# Nanobody swaps against a secondary thiamine-phosphate synthase enzyme

Target, secondary thiamine-phosphate synthase enzyme from Euryarchaeota: MEIEIKTNKRVELIDMTDKAQKIVDIDSGVLIAFCTHTTAGVYINENESGLREDVLTVLDQLVPQQSYRHNRIDNNADSHLKAILVGNSAVIPVENGRLQLGTWQRLFFCEFDGPRQRTLCFKVIPC

Starting nanobody binder, numbered sequentially along the chain: QVQLQESGGGLVQAGGSLRLSCAASGNLSSFYLTGWYRQAPGKERELVAGIDNDGYTYYADSVKGRFTISRDNAKNTVYLQMNSLKPEDTAVYYCAVVEDDPDSPGLKRYYWGQGTQVTVSS

The predicted pose of the binder on its target:
Amino acid sequence: MEIEIKTNKRVELIDMTDKAQKIVDIDSGVLIAFCTHTTAGVYINENESGLREDVLTVLDQLVPQQSYRHNRIDNNADSHLKAILVGNSAVIPVENGRLQLGTWQRLFFCEFDGPRQRTLCFKVIPC
Amino acid sequence: QVQLQESGGGLVQAGGSLRLSCAASGNLSSFYLTGWYRQAPGKERELVAGIDNDGYTYYADSVKGRFTISRDNAKNTVYLQMNSLKPEDTAVYYCAVVEDDPDSPGLKRYYWGQGTQVTVSS
């Protein structure tokens, strides 16, 4: 199952939790979220505005603007590196038809090279 | 109660296109998910494409890049544009709307159309 996402900014964090819950059609099992893009990623944490800003600030410190070798091709090396740092997948248990997230856990899709048309892939595995 | 009526099915050669339509008696934009399911002989019914109340679209991996779902809220109609059709797409296609069961959180309530046959010949 894929969800189509239109991003509107170069860098954007999108809470996909409610969308992921919509495609859960099993009582018990696992949901896998997988980003198929090399300049976007996923993570699970709190949806709090200060924390979202801190995530982006720390990523900018870890991946500063500079002359990366990949920039000879696409001028987006920073976007690739940020995507590598956050990762491309998440795994969430399902019980009683519900994603077993903690009270403060949200599934984020991270755009690092937008605006773009993106997809987020899901597998729902009964077990 | 939601009434759903499919149209646009038929016989088509591989590589061809069809457009399915589903007219609803209710307001489609308020449902949790509206979309198309299919059932091939000997297989379970599967979600092919959906569109939710926020306008996000959902696609089965097998139809990625070939099928496009759209919704006309003024006409309460959902469409499935099917391009580059394959023999494996042969199935009965059902329009469906899905809502949360208000009495059982985490469970879903489904409303189904009667189905329309799509047959793709090689």

Every structure and outcome here is computed, and no binding was measured.

## Variant 1

Q: Is p.Tyr32Glu + p.Asp54Gln predicted to tighten or loosen the grip on the target?

A: Loosen it. In the parent, here the starting design, CDR1 Tyr32 rests against target Lys22 and hydrogen-bonds to the backbone of Gln21 and Lys22. CDR2 Asp54 forms a salt bridge with target Lys19, which neutral glutamine cannot do. The variant has no reliable placement, and neither swap can be blamed individually.

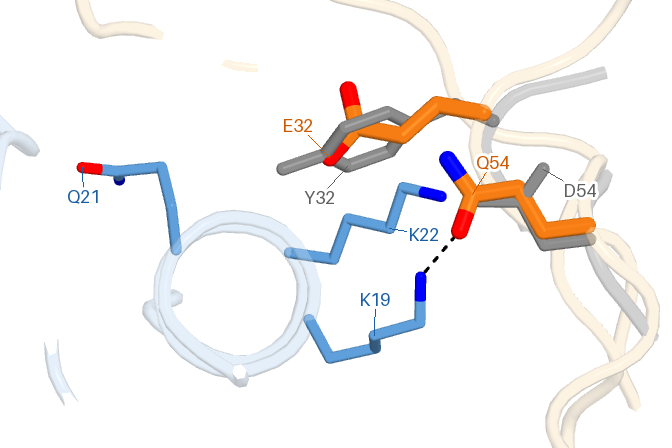
Binder p.Tyr32Glu + p.Asp54Gln near target Lys19, Gln21 and Lys22, with old side chains gray, new ones orange and target residues blue. Here and below, any dashes link polar atoms that lie close in one sampled model; the text follows the consensus of the predictions, so the two can differ.

## Variant 2

Q: True or false: with p.Tyr32Asp, the binder is no longer predicted to bind as well as the parent.

A: False; predicted binding improves. Asp32 gives up the tyrosine's hydrogen bonds and only grazes target Lys22, so the contacts do not explain the gain. A short, acidic side chain may sit more comfortably beside that lysine. This variant becomes the parent.

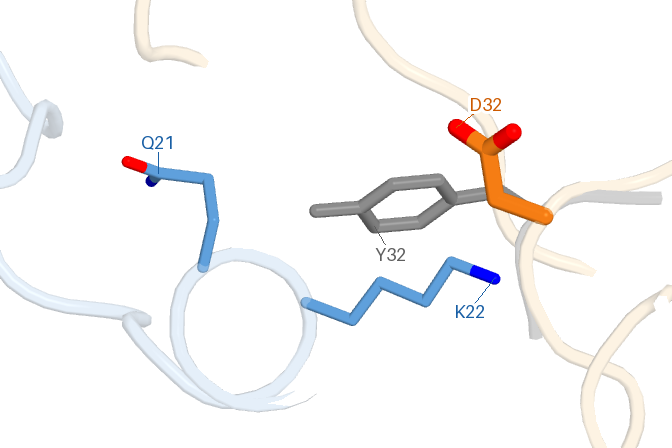
Binder p.Tyr32Asp near target Gln21 and Lys22.

## Variant 3

Q: Which is predicted to bind more tightly, p.Tyr56Ile or the parent?

A: The parent, by far. Its CDR2 Tyr56 lies against target Ile3, Met16 and Lys19, while the variant's position is uncertain. Isoleucine is hydrophobic too, but probably lacks the ring's reach and broad face.

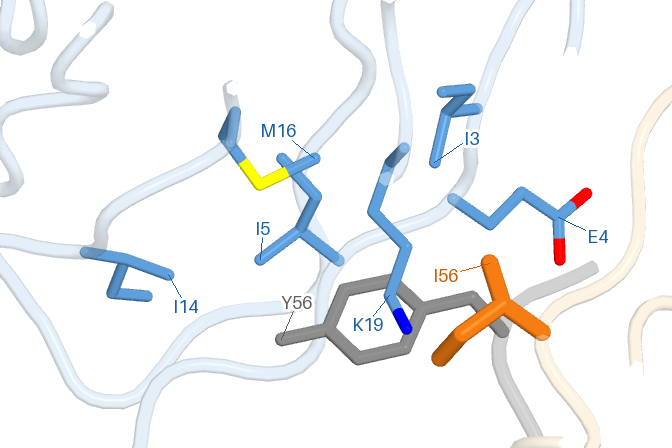
Binder p.Tyr56Ile with target Ile3, Glu4, Ile5, Ile14, Met16 and Lys19.

## Variant 4

Q: Is p.Asp54Pro + p.Asp100Glu worth synthesizing for tighter binding?

A: No, it is predicted to bind much worse. Binder Asp54 pairs with target Lys19, whereas CDR3 Asp100 only brushes target Arg98. Proline removes a charge and constrains the backbone, making it the likelier culprit, but the swaps come together and yield no dependable complex.

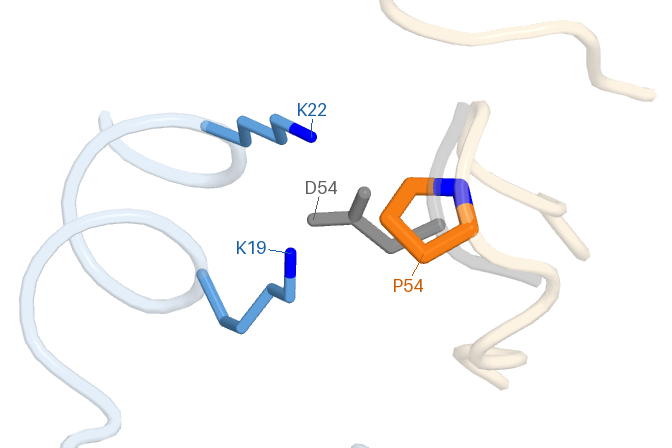
Binder p.Asp54Pro, overlaid on the parent's pose, near target Lys19 and Lys22.

## Variant 5

Q: Would p.Asp52Glu tighten or loosen the modelled grip?

A: Loosen it greatly. CDR2 Asp52 nestles against target Lys19 and Lys22, forming salt bridges with both. Glutamate keeps the charge, yet the variant finds no convincing fit. Its extra methylene may push the carboxylate out of position.

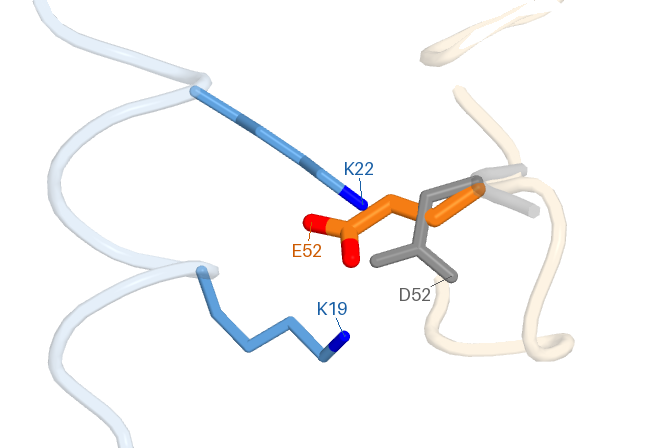
Binder p.Asp52Glu, overlaid on the parent's pose, near target Lys19 and Lys22.

## Variant 6

Q: True or false: p.Tyr59Phe is expected to bind less well than the parent.

A: False; predicted binding is about the same. Either residue at this CDR2 position makes a backbone-to-backbone hydrogen bond with target Glu2 and leans on Glu4. The hydroxyl appears dispensable, but the parent keeps its tyrosine.

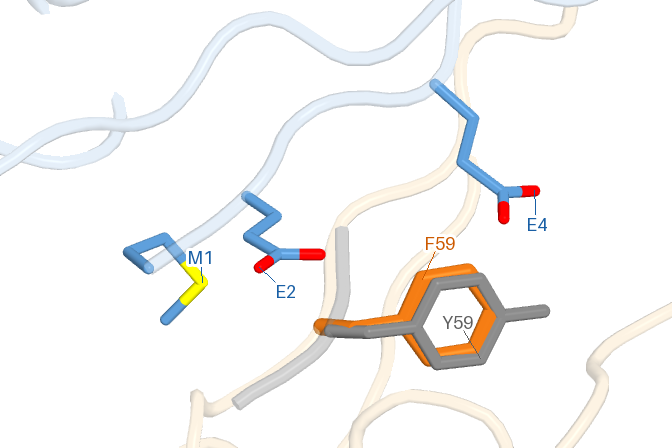
Binder p.Tyr59Phe beside target Met1, Glu2 and Glu4.

## Variant 7

Q: Compare p.Tyr56Phe + p.Tyr58Asp with the parent: which has the tighter predicted binding?

A: The parent, by a wide margin. Binder Tyr56 covers target Ile3, Met16 and Lys19, and its CDR2 neighbour Tyr58 meets Ile3, Lys19 and Ile23. The variant cannot be placed with confidence. Putting aspartate against isoleucines is plausibly costly, although losing the Tyr56 hydroxyl could also matter.

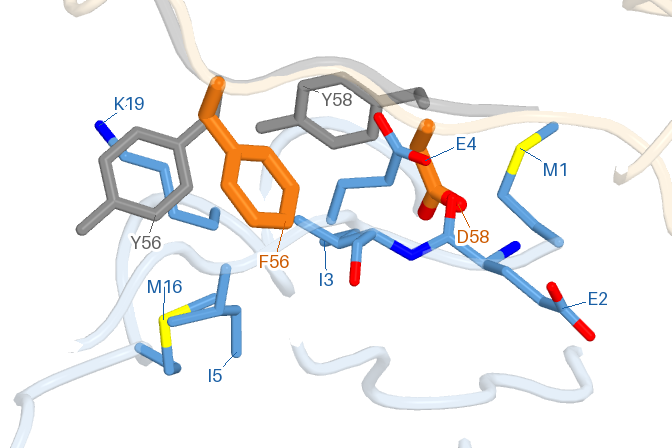
Binder p.Tyr56Phe + p.Tyr58Asp, overlaid on the parent's pose, with target Met1 through Ile5, Met16 and Lys19.

## Variant 8

Q: If the goal is tighter binding, is p.Asp52Leu worth making?

A: No, its predicted binding is far weaker. Leucine branches like aspartate but cannot form its salt bridges with target Lys19 and Lys22, and no trustworthy complex emerges. Together with variant 5, this suggests that both charge and length matter.

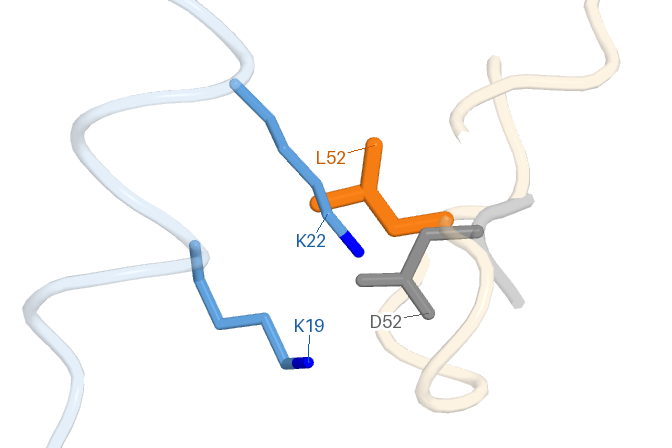
Binder p.Asp52Leu, overlaid on the parent's pose, near target Lys19 and Lys22.

## Variant 9

Q: Should p.Asp54Pro + p.Lys108Met tighten or loosen the predicted grip?

A: Loosen it sharply. The parent's Asp54 bridges to target Lys19, while CDR3 Lys108 only skims target Gln21, Lys22 and Val24. The variant's placement is unresolved. Sharing Pro54 with variant 4 casts suspicion on that swap without isolating it.

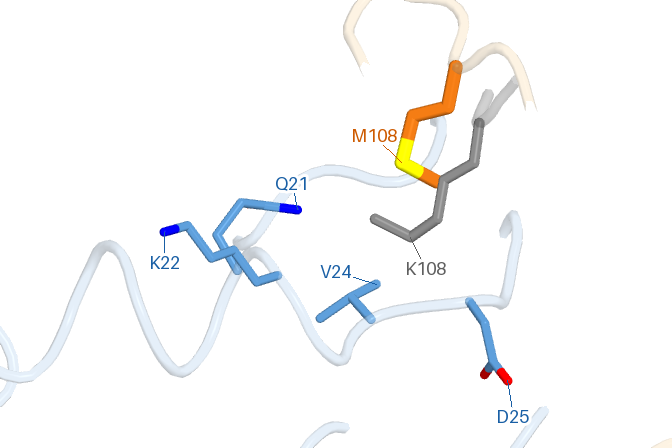
Binder p.Lys108Met, overlaid on the parent's pose, near target Gln21, Lys22, Val24 and Asp25.

## Variant 10

Q: True or false: with p.Asp52Glu + p.Pro105His, predicted binding falls below the parent's.

A: True, and far below. The parent's Asp52 engages target Lys19 and Lys22, while CDR3 Pro105 makes no lasting contact. The variant has no clear binding position. Glu52 alone causes a large predicted loss, so all we learn about His105 is that it offers no rescue.

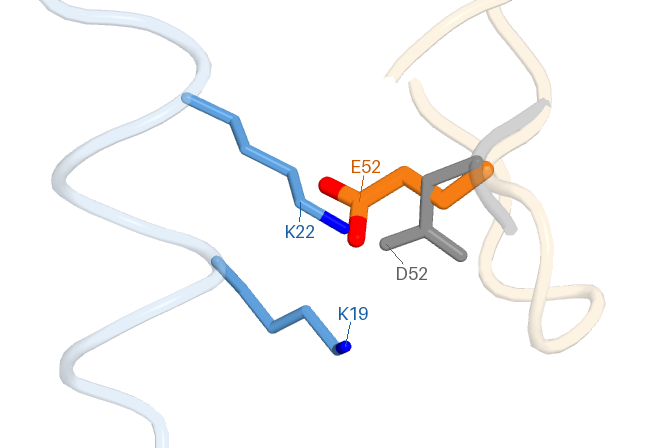
Binder p.Asp52Glu, overlaid on the parent's pose, beside target Lys19 and Lys22.

## Variant 11

Q: Between p.Pro105Leu and the parent, which is expected to hold the target more tightly?

A: The parent, by a long way. Pro105 has no persistent target contact, and Leu105 only brushes target Asn96. Elsewhere, binder Thr57 loses its hydrogen bond to target Glu4. Proline may keep CDR3 in a shape that lets the rest of the binder seat properly.

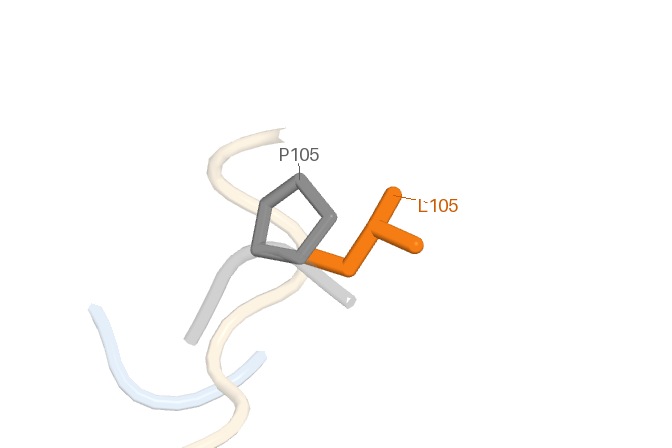
Binder p.Pro105Leu, with no target residue close enough to draw.

## Variant 12

Q: Does p.Asp52Tyr merit synthesis as a tighter binder?

A: No, it is expected to bind much less well. The aspartate's salt bridges to target Lys19 and Lys22 give way to no credible arrangement. Aromatic rings can interact favorably with lysines, but this spot seems to need a compact acid.

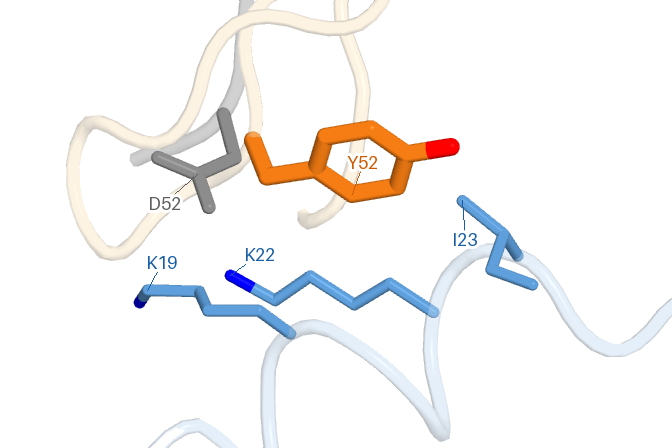
Binder p.Asp52Tyr, overlaid on the parent's pose, near target Lys19, Lys22 and Ile23.

## Variant 13

Q: Would p.Asn53Glu tighten or loosen the computed grip?

A: Tighten it. CDR2 Asn53 hydrogen-bonds to target Lys22, and Glu53 forms a salt bridge with it instead. The added negative charge probably complements the lysines on this target helix. This variant becomes the parent, carrying Asp32 and Glu53.

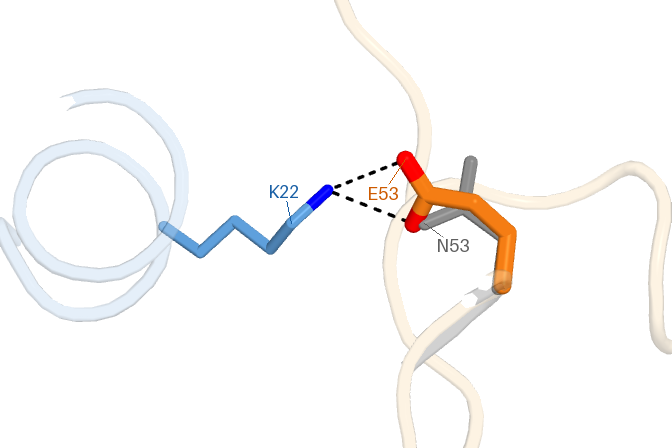
Binder p.Asn53Glu beside target Lys22.

## Variant 14

Q: True or false: p.Arg109Lys is predicted to bind less well than the parent.

A: True, much less well. CDR3 Arg109 has no consistent target contact, yet with lysine the binder lacks a reliable placement. The contacts do not explain this; arginine might support the loop's own structure.

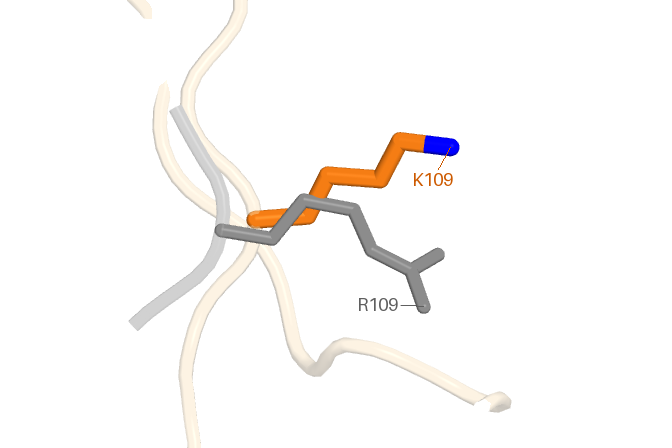
Binder p.Arg109Lys, overlaid on the parent's pose, with no target residue close enough to draw.

## Variant 15

Q: Compare p.Asp32Arg with the parent: which binds more tightly in the prediction?

A: The parent, by a large margin. Its Asp32 now hydrogen-bonds through its backbone to target Lys22, whereas the variant's binding position is uncertain. A long, positive side chain probably crowds or repels that lysine.

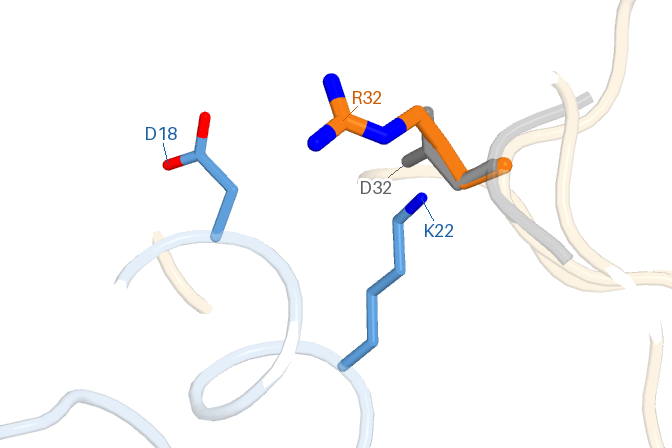
Binder p.Asp32Arg near target Asp18 and Lys22.

## Variant 16

Q: Is p.Asp32Ser + p.Leu107Arg worth synthesizing for a tighter grip?

A: Yes, likely: it is predicted to bind better. Ser32 keeps the backbone hydrogen bond to target Lys22 and also bonds to it through its side chain. At CDR3 position 107, neither leucine nor arginine makes steady target contact. Serine offers the visible explanation, but neither swap is tested alone. Both are carried forward.

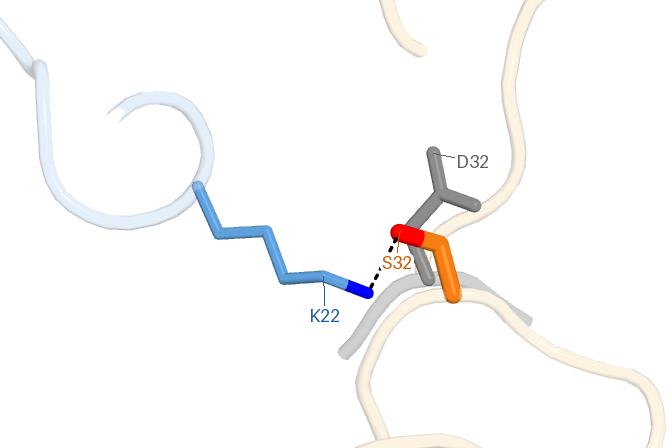
Binder p.Asp32Ser beside target Lys22.

## What the predictions favor

The best design is variant 16, which differs from the start by p.Tyr32Ser + p.Asn53Glu + p.Leu107Arg. Its interface is confidently modelled, and its predicted binding is far better than the starting design's.

Final binder: QVQLQESGGGLVQAGGSLRLSCAASGNLSSFSLTGWYRQAPGKERELVAGIDEDGYTYYADSVKGRFTISRDNAKNTVYLQMNSLKPEDTAVYYCAVVEDDPDSPGRKRYYWGQGTQVTVSS

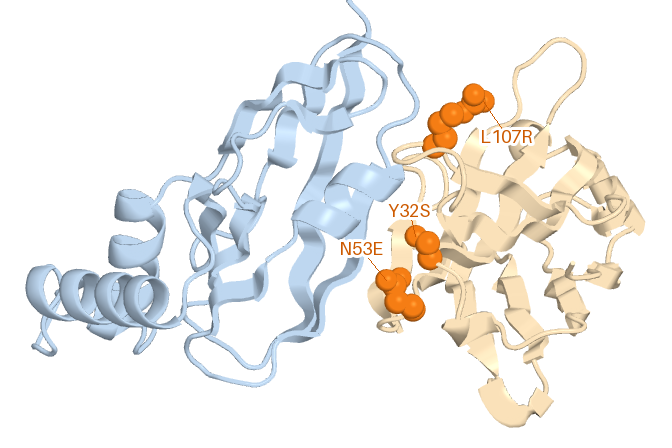
The final complex, with the target pale blue, the binder pale orange and side chains that differ from the start as orange spheres.

At the target's helical Lys19 and Lys22, the predictions favor well-placed acids. Binder Asp52 lies against both, and in the final design it joins Asp54 in forming salt bridges to Lys19, while Glu53 pairs with Lys22. Binder position 32 does best with something small and polar, such as serine or aspartate.

The neighbouring hydrophobic surface appears to suit aromatic rings. Binder Tyr56 covers target Ile3, Ile5, Met16 and Lys19, and Tyr58 meets Ile3, Lys22 and Ile23.

The target's N-terminal strand pairs with the binder's backbone, Glu4 with Thr57 and Glu2 with Tyr59, where phenylalanine serves about equally well. The binder's framework adds untested support: Leu47 touches target Met1, Asp61 forms a salt bridge with Lys123, and Lys64 pairs with Glu2 and Glu4.

The predictions argue against lengthening or neutralizing binder Asp52, putting isoleucine at 56 or putting arginine at 32. Replacing Asp54 or Tyr58 also looks risky, though those swaps appear only in combinations. They also favor keeping binder Pro105 and Arg109, whose replacement is costly even though neither steadily touches the target.